# Recognition of desulfoferrodoxin by a minibinder

The target is desulfoferrodoxin from Selenomonadaceae: MAKRFFICKESGDIVGLIHDGGGKLSCCGEDLKELKANTTDAAQEKHVPVATYDKAARKVTVVVGSVAHPMTPEHLISWIHLETKKGAQICHLTPEDKPEAVFFLAEGDEPVAVYEYCNLHGLWKAEL

The starting design is a minibinder of 83 residues: GKPIEIKNKNLNITLTLERYEEDGKDYLELYVNDKVIKKIERVTREEVFKELVDFFDFTEKLAQKIVDLFFEGKGNIDYPYGQ

Co-folded model of the target and the binder:
């Protein structure tokens, strides 16, 4: 099941669907805008996340991207989201962090995709 | 000169480049929405290009287009996302 993220342009709130019932989503008197991964005309090498999966350790390591993305209050990767076959995990980042995350999976789970959000350039995705 | 706005409609983010003179000096201010995030005293095509690529991570192709429009005094850019 592909993960869907939406943003309220007025408030900046970002929501992700836990269950997609096909309803319309709105906030602040207008429809939420769906974030489409990998559609911004920005540096690909700094935004497409790079994920490695160590199956023996059940560990996913994510870096954003193949060239490190800036981490300042004005321009940062604010979160990294891991989608797995059985669930999802999110790592919130601040300007004091590196643009990286480490996730551990439950036994029997498998990684599917990694998303990251740049506060200036939106949603970006890589599949495992 | 006339400010240029680069708008990401999906995220409601506007990058603004505005050039002005103060106390006999020539300045460029870079805004994200209504907040100044950088101020430059020496306003050249090369320096503006570097800021767009290095700090804002625009592609070089888009950064060059923005620089050209800004220094030619042309209007705003709507930067399409989600094509």
């Amino acid at each position: 099941m592909a993960k869907r993220f939406f943003i309220c342009k007025e408030s900046g709130d970002i929501v992700g669907l836990i269950h997609d019932g096909g309803g319309k989503l709105s906030c602040c008197g207008e429809d939420l805008k769906e974030l489409k991964a990998n559609t911004t005309d920005a540096a690909q090498e700094k935004h497409v996340p790079v994920a490695t999966y160590d199956k023996a350790a059940r560990k996913v390591t994510v870096v954003v991207g193949s060239v490190a993305h800036p981490m300042t209050p004005e321009h940062l990767i604010s979160w990294i989201h891991l989608e797995t076959k059985k669930g999802a995990q999110i790592c919130h980042l601040t300007p004091e962090d590196k643009p990286e995350a480490v996730f551990f999976l439950a036994e029997g789970d498998e990684p599917v995709a990694v998303y990251e959000y740049c506060n200036l350039h939106g949603l970006w995705k890589a599949e495992l | 000169g006339k400010p240029i706005e680069i708008k990401n409609k999906n995220l409601n983010i506007t990058l603004t480049l505005e050039r002005y003179e103060e106390d006999g000096k020539d300045y460029l201010e870079l805004y994200v929405n209504d907040k100044v995030i950088k101020k430059i005293e020496r306003v050249t095509r090369e320096e503006v290009f570097k800021e767009l690529v290095d700090f804002f991570d625009f592609t070089e192709k888009l950064a060059q287009k923005i620089v050209d429009l800004f220094f030619e005094g042309k209007g705003n850019i709507d930067y399409p996302y989600g094509q």

The site is built mostly from loops. On the target, a polar stretch from T39 to A43 offers backbone groups and the carboxylate of D41, while Y117, L120 and H121 offer rings and nonpolar surface. Target histidines H47, H69 and H75 lie near K46 and E74, and another part of the target's surface presents K9 and K33 through K36.

All structures and binding effects described here are inferred by computation, and none has been observed experimentally. Each variant is made from the best design so far. In what follows, residues belong to the binder unless assigned to the target.

## The histidine cluster and its surroundings

The first variant is K9E+D57L. Neither loop residue has contacts to describe, because the starting design cannot be placed reliably on the target. The modelled interface improves, and both substitutions are carried forward. L57 lies against target K46, H47, H69, P70 and H75, and its backbone hydrogen-bonds to that of target A43, whereas E9 only grazes target K9. Position 57 is the likelier contributor, perhaps because a carboxylate is costly to bury there, but the pair does not separate the two effects.

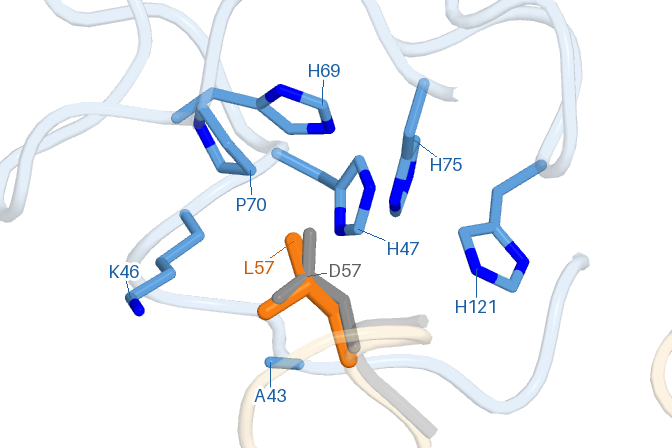
D57L is shown with the old side chain in gray, the new one in orange, and target residues including K46, H47, H69 and H75 in blue. Throughout, dashed lines are the polar contacts of just the one model drawn; the text counts only contacts that most of the models share.

I37S+G82N changes a strand residue resting on target E74 and a loop glycine that brushes target T39, T40 and D41. The pair is predicted to be neutral and is not kept. Both new residues retain the old contacts, suggesting some tolerance at these positions. Elsewhere, V32 gains contact with target L120 as L62 leaves target D41.

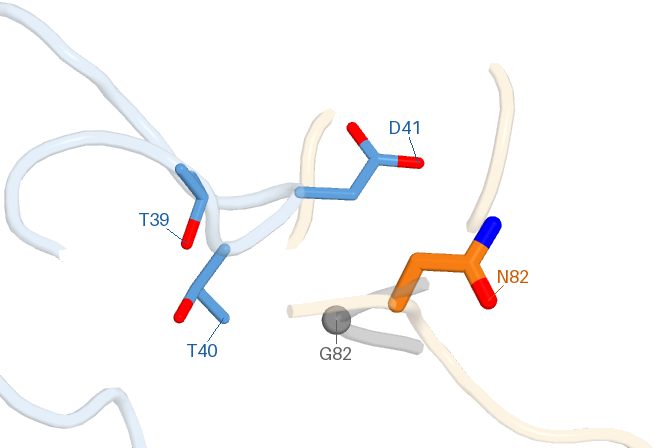
G82N is shown beside target T39, T40 and D41.

In F58K+L62Y, the outgoing phenylalanine lies against target H121 and the helical leucine against target D41. This variant ranks far lower, with no dependable binding geometry. Trading an aromatic ring for a flexible cation plausibly removes useful packing on the histidine, although the tyrosine may share the blame.

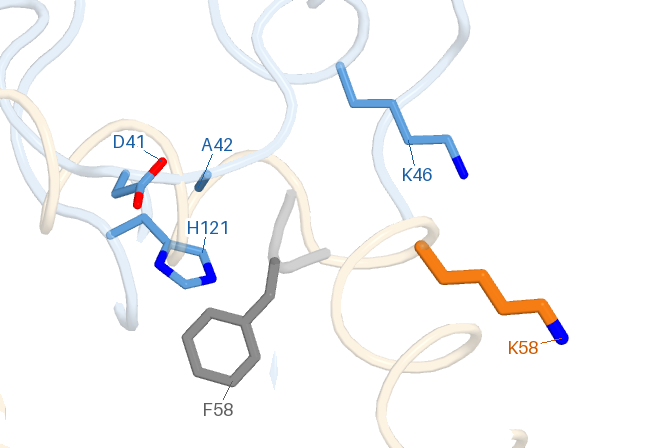
F58K is laid onto the earlier design's pose, with target D41, A42, K46 and H121.

## The surface around target T40 and H121

N8S+Y81F alters two neighbours of target T40. N8 scarcely reaches it, while Y81 packs against target T40 and H121 and hydrogen-bonds to the target backbone at D41 and L120. Predicted affinity falls, and the binder's placement becomes uncertain. Phenylalanine keeps the ring but lacks the hydroxyl, so losing the bond to target L120 is one possible cause.

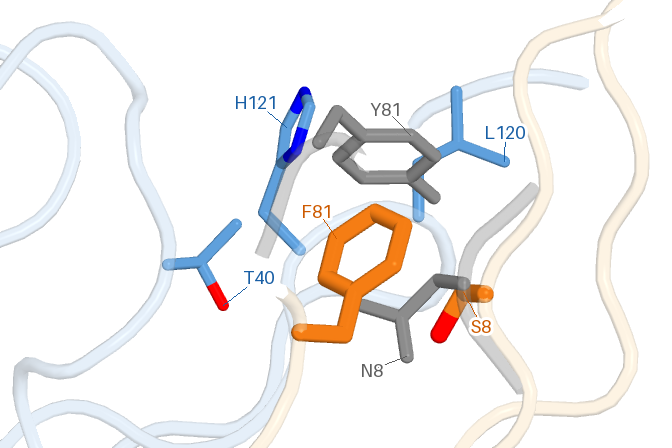
N8S+Y81F is overlaid on the earlier design's pose near target T40, L120 and H121.

F55M+Y81T replaces the same tyrosine along with a helical residue whose backbone bonds to target H75. The result is a poorer predicted binder that has no settled pose. Threonine may be too short to take over the tyrosine's contacts. Methionine can in principle make the same backbone bond as F55, though it might support the helix differently.

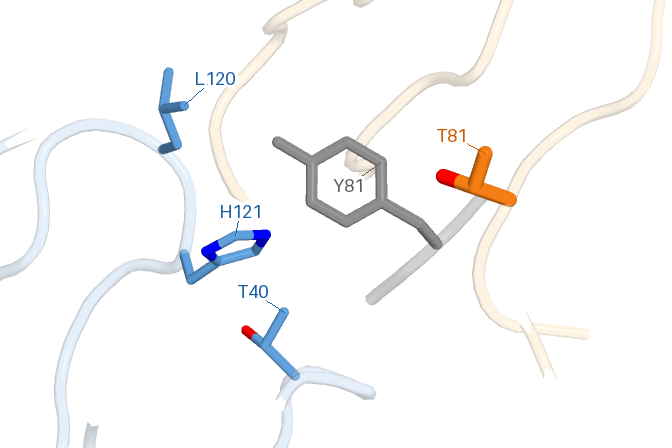
Y81T is shown with target T40, L120 and H121.

L11A+Y81R combines another replacement of Y81 with the shortening of a loop leucine that nestles against target Y117, H121 and G122. The combination is predicted to be deleterious, and no reliable contacts emerge. Alanine would cover less of that surface, and arginine brings a charge near target H121, so either could be responsible. K9E+D57L remains the best design so far.

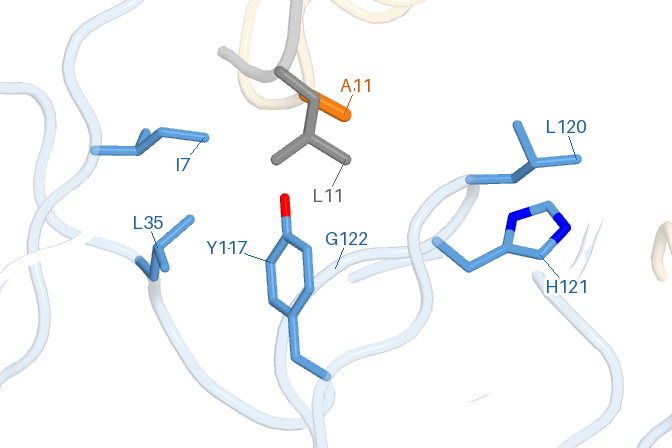
L11A is laid onto the earlier design's pose among target residues including Y117, H121 and G122.

## The loops facing target K33, D41 and Y117

In N10I+L62F, the original asparagine skims target I7, K9 and K33, and the leucine meets target D41. The variant ranks higher and becomes the best design so far. I10 now packs against target K33, and F62 stays on target D41. T59 gains a backbone-to-backbone hydrogen bond with target D41, Y79 settles against target T40 and D41, and Y81 gives up its bond to target L120. Isoleucine may suit the aliphatic stem of the lysine, but the gain could equally reflect the wider adjustment.

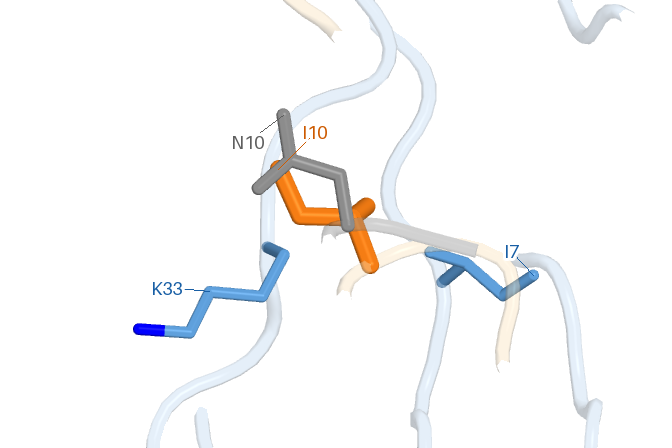
N10I is shown next to target I7 and K33.

Y79M+G82D acts on the C-terminal loop, where Y79 contacts target T40, D41 and H121, hydrogen-bonding to the last, and the G82 backbone bonds to target T39. Predicted affinity is essentially unchanged, and the pair is set aside. Neither new residue holds a lasting contact, and the I10 packing and T59 backbone bond disappear. Y81 leaves target L35 and returns to target L120 and H121, which may compensate, though the contacts do not fully explain why so much loss is tolerated.

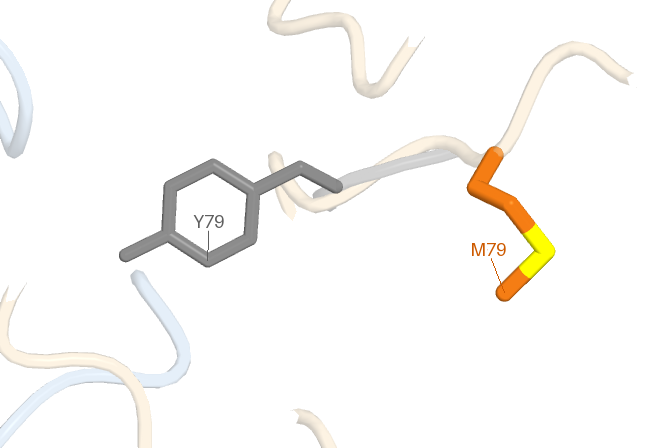
Y79M is shown with the old binder laid onto the new pose and no target residue close enough to draw.

L11Q+T59M replaces the leucine on target Y117, H121 and G122, together with a threonine that touches target A42 and bonds to target D41 through both backbone and side chain. The modelled interface deteriorates sharply, leaving no trustworthy pose. Glutamine would put a polar amide where a nonpolar group had packed, and methionine lacks the threonine's hydroxyl. Both are plausible costs.

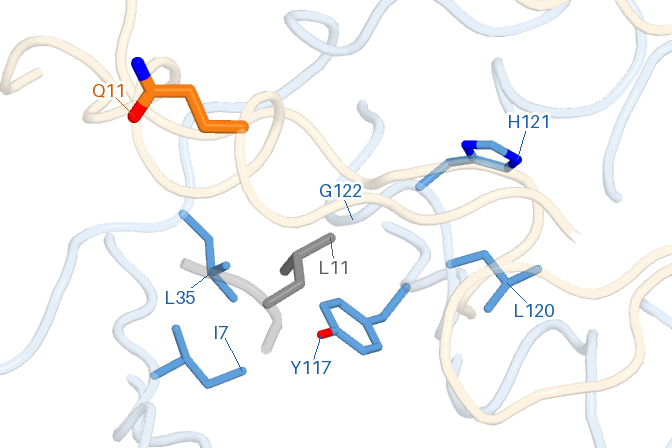
L11Q is overlaid on the earlier design's pose, with target residues including I7, L35, Y117 and H121.

L11E+Y81F changes that leucine and Y81, which now lies against target L35, T40 and G122 and bonds to the target backbone at K36 and L123. This is a far poorer predicted binder, and its position on the target is unresolved. Burying a carboxylate and removing a hydroxyl could each hurt. Every variant replacing L11 has lost ground, which points toward leucine there, although each carries a second substitution.

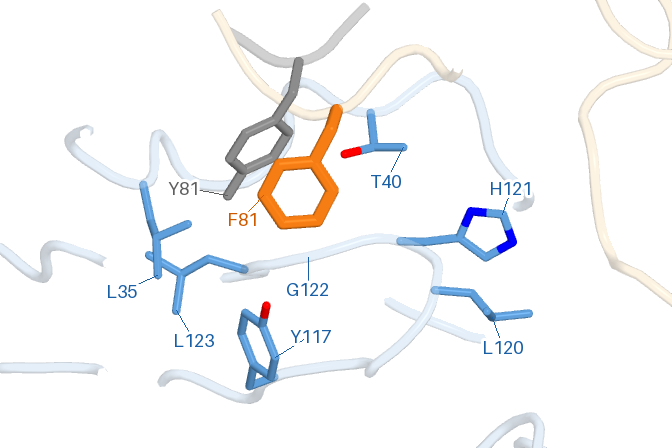
Y81F is shown among target residues including L35, T40, G122 and L123.

T59S+N76Y pairs the threonine at target D41 and A42 with a strand residue that has no persistent target partner. The change is predicted to be beneficial, and both substitutions are kept. S59 preserves the backbone and side-chain bonds to target D41 but no longer packs on target A42, and Y76 makes no stable contact. A small hydroxyl-bearing residue thus appears to suit position 59, but the contacts do not account for the gain.

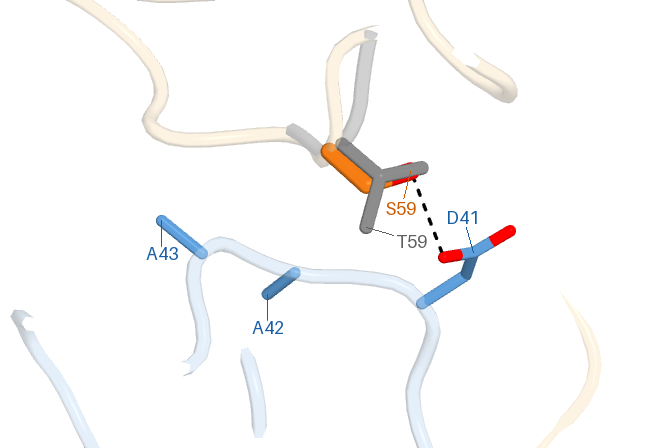
T59S is shown with target D41, A42 and A43.

## The charged rim

N8D+E9D alters adjacent residues in glancing contact with target T40 and K9, respectively. Predicted affinity falls steeply, and the binder no longer docks in a defined way. Such light contacts offer little explanation. Consecutive aspartates might reshape the loop that presents I10 and L11, or the added negative charge might be unfavorable.

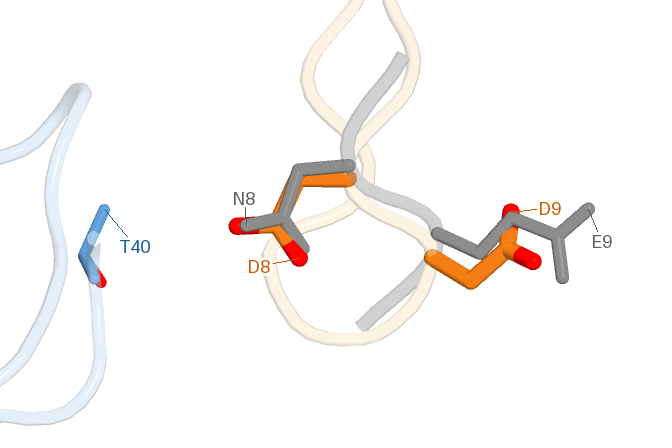
N8D+E9D is shown with target T40.

In I10E+K35H, the isoleucine rests on target K33 and the lysine forms a salt bridge with target E74. The variant ranks much lower. E10 merely grazes target I7, without pairing with target K33, and H35 finds no steady partner. S59 also loses its backbone bond to target D41, and Y81 its packing on target L35 and K36. Removing a nonpolar contact and an ion pair together probably loosens the broader interface.

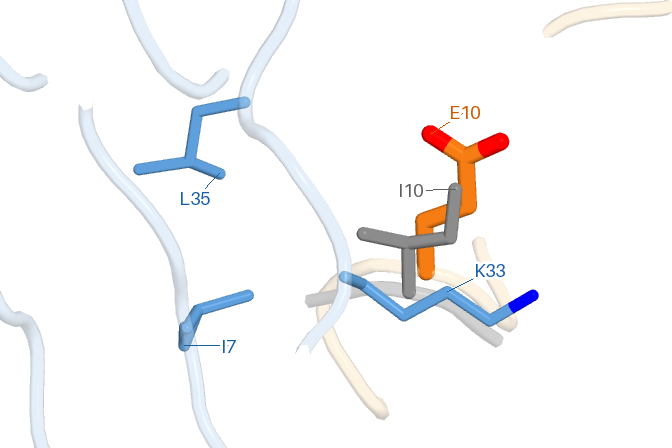
I10E is shown near target I7, K33 and L35.

N12Q+L57S changes an asparagine that touches target K9 and bonds to its backbone, along with the leucine in the target's histidine cluster. The ranking holds about level, so the best design so far stands. Q12 keeps the packing but loses the hydrogen bond. S57 retains the backbone bond to target A43 and bonds to target K46, as do the backbones of V53 and D54. These polar contacts seem to offset the lost leucine packing, suggesting that position 57 need not be hydrophobic.

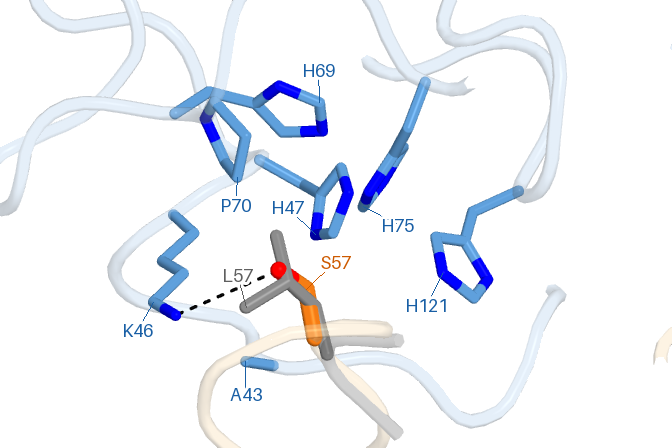
L57S is shown among target residues including A43, K46, H47 and H75.

## The target backbone near K36 and the patch at L120

K7R+Y81Q involves a strand lysine with no lasting target contact and the tyrosine that lies on target L35, K36, T40 and G122, bonding to the target backbone at K36 and L123. Predicted affinity rises greatly, and the pair is carried forward. Q81 hydrogen-bonds to the target backbone at E34 and K36 and packs against target L35 and K36, while G82 gains a backbone-to-backbone bond with target T39. R7 sits near target K9, a like charge with no obvious benefit. Glutamine is therefore the more plausible contributor, since its amide can both donate and accept bonds along exposed backbone, but it is not tested alone.

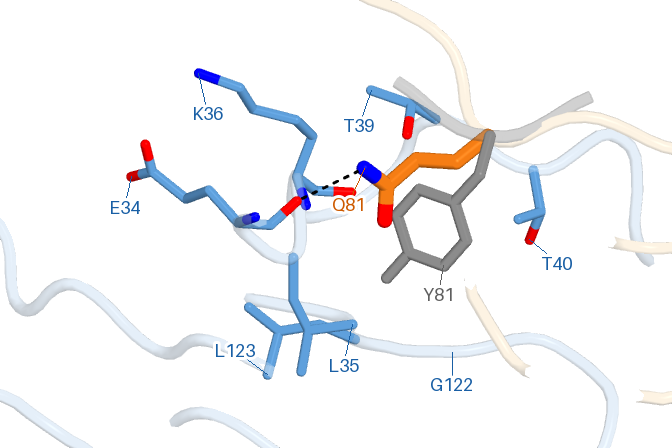
Y81Q is shown with target residues including E34, L35, K36 and T39.

I13M+V32L changes two strand residues that lie against target L120, with V32 also touching target E74. The modelled interface deteriorates markedly. Both new side chains keep those contacts, but L15 loses target L120, the salt bridge from K35 to target E74 breaks, and R7 moves away from target K9. New contacts from F55 to target H75 and from F56 to target L120 do not make up the difference. Replacing β-branched residues with longer ones may disturb the strands and displace their neighbours.

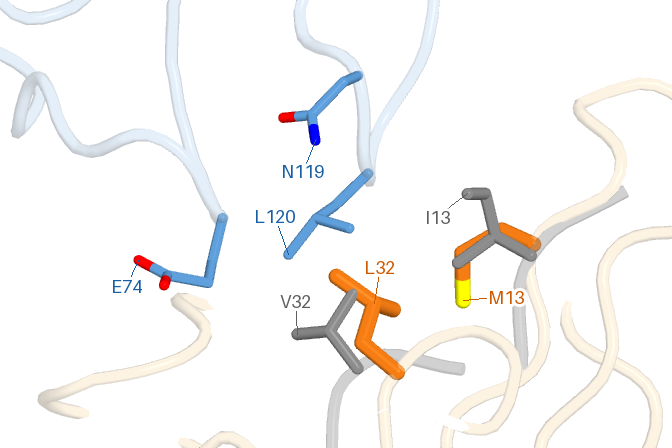
I13M+V32L is shown beside target E74, N119 and L120.

## The interface as a whole

The best design overall carries K7R+K9E+N10I+D57L+T59S+L62F+N76Y+Y81Q. It ranks far above the start and has a confidently predicted interface, in which E9 forms a salt bridge with target K9.

Its sequence is: GKPIEIRNEILNITLTLERYEEDGKDYLELYVNDKVIKKIERVTREEVFKELVDFFLFSEKFAQKIVDLFFEGKGYIDYPQGQ

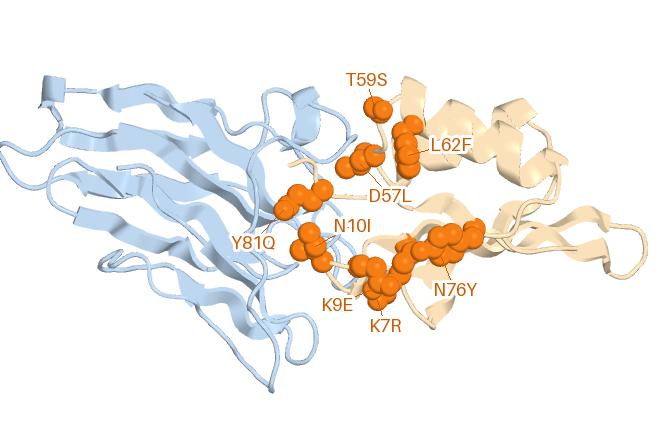
The whole final complex is shown with the target in pale blue, the binder in pale orange, and side chains that differ from the start as orange spheres.

The predictions favor nonpolar packing combined with hydrogen bonds to the target's exposed backbone, although paired substitutions make each positional preference an inference. The packing comes from leucine at 11 against target Y117, H121 and G122, phenylalanine at 58 against target H121, isoleucine at 10 against target K33, and phenylalanine at 62 against target D41. Around target L120, the favored arrangement has β-branched I13 and V32 alongside L15, with K35 paired to target E74.

For the polar contacts, the predictions favor glutamine at 81 along the backbone of target E34 and K36, and a small hydroxyl-bearing residue at 59 for target D41. Position 57 bonds through its backbone to target A43 and appears to accept either leucine or serine, while positions 37, 79 and 82 also tolerate change. The changes to avoid are those found in poorer predicted binders: a small or polar residue at 11, a charge at 10 or 58, aspartates at both 8 and 9, longer side chains at 13, 32 or 59, and loss of the lysine at 35.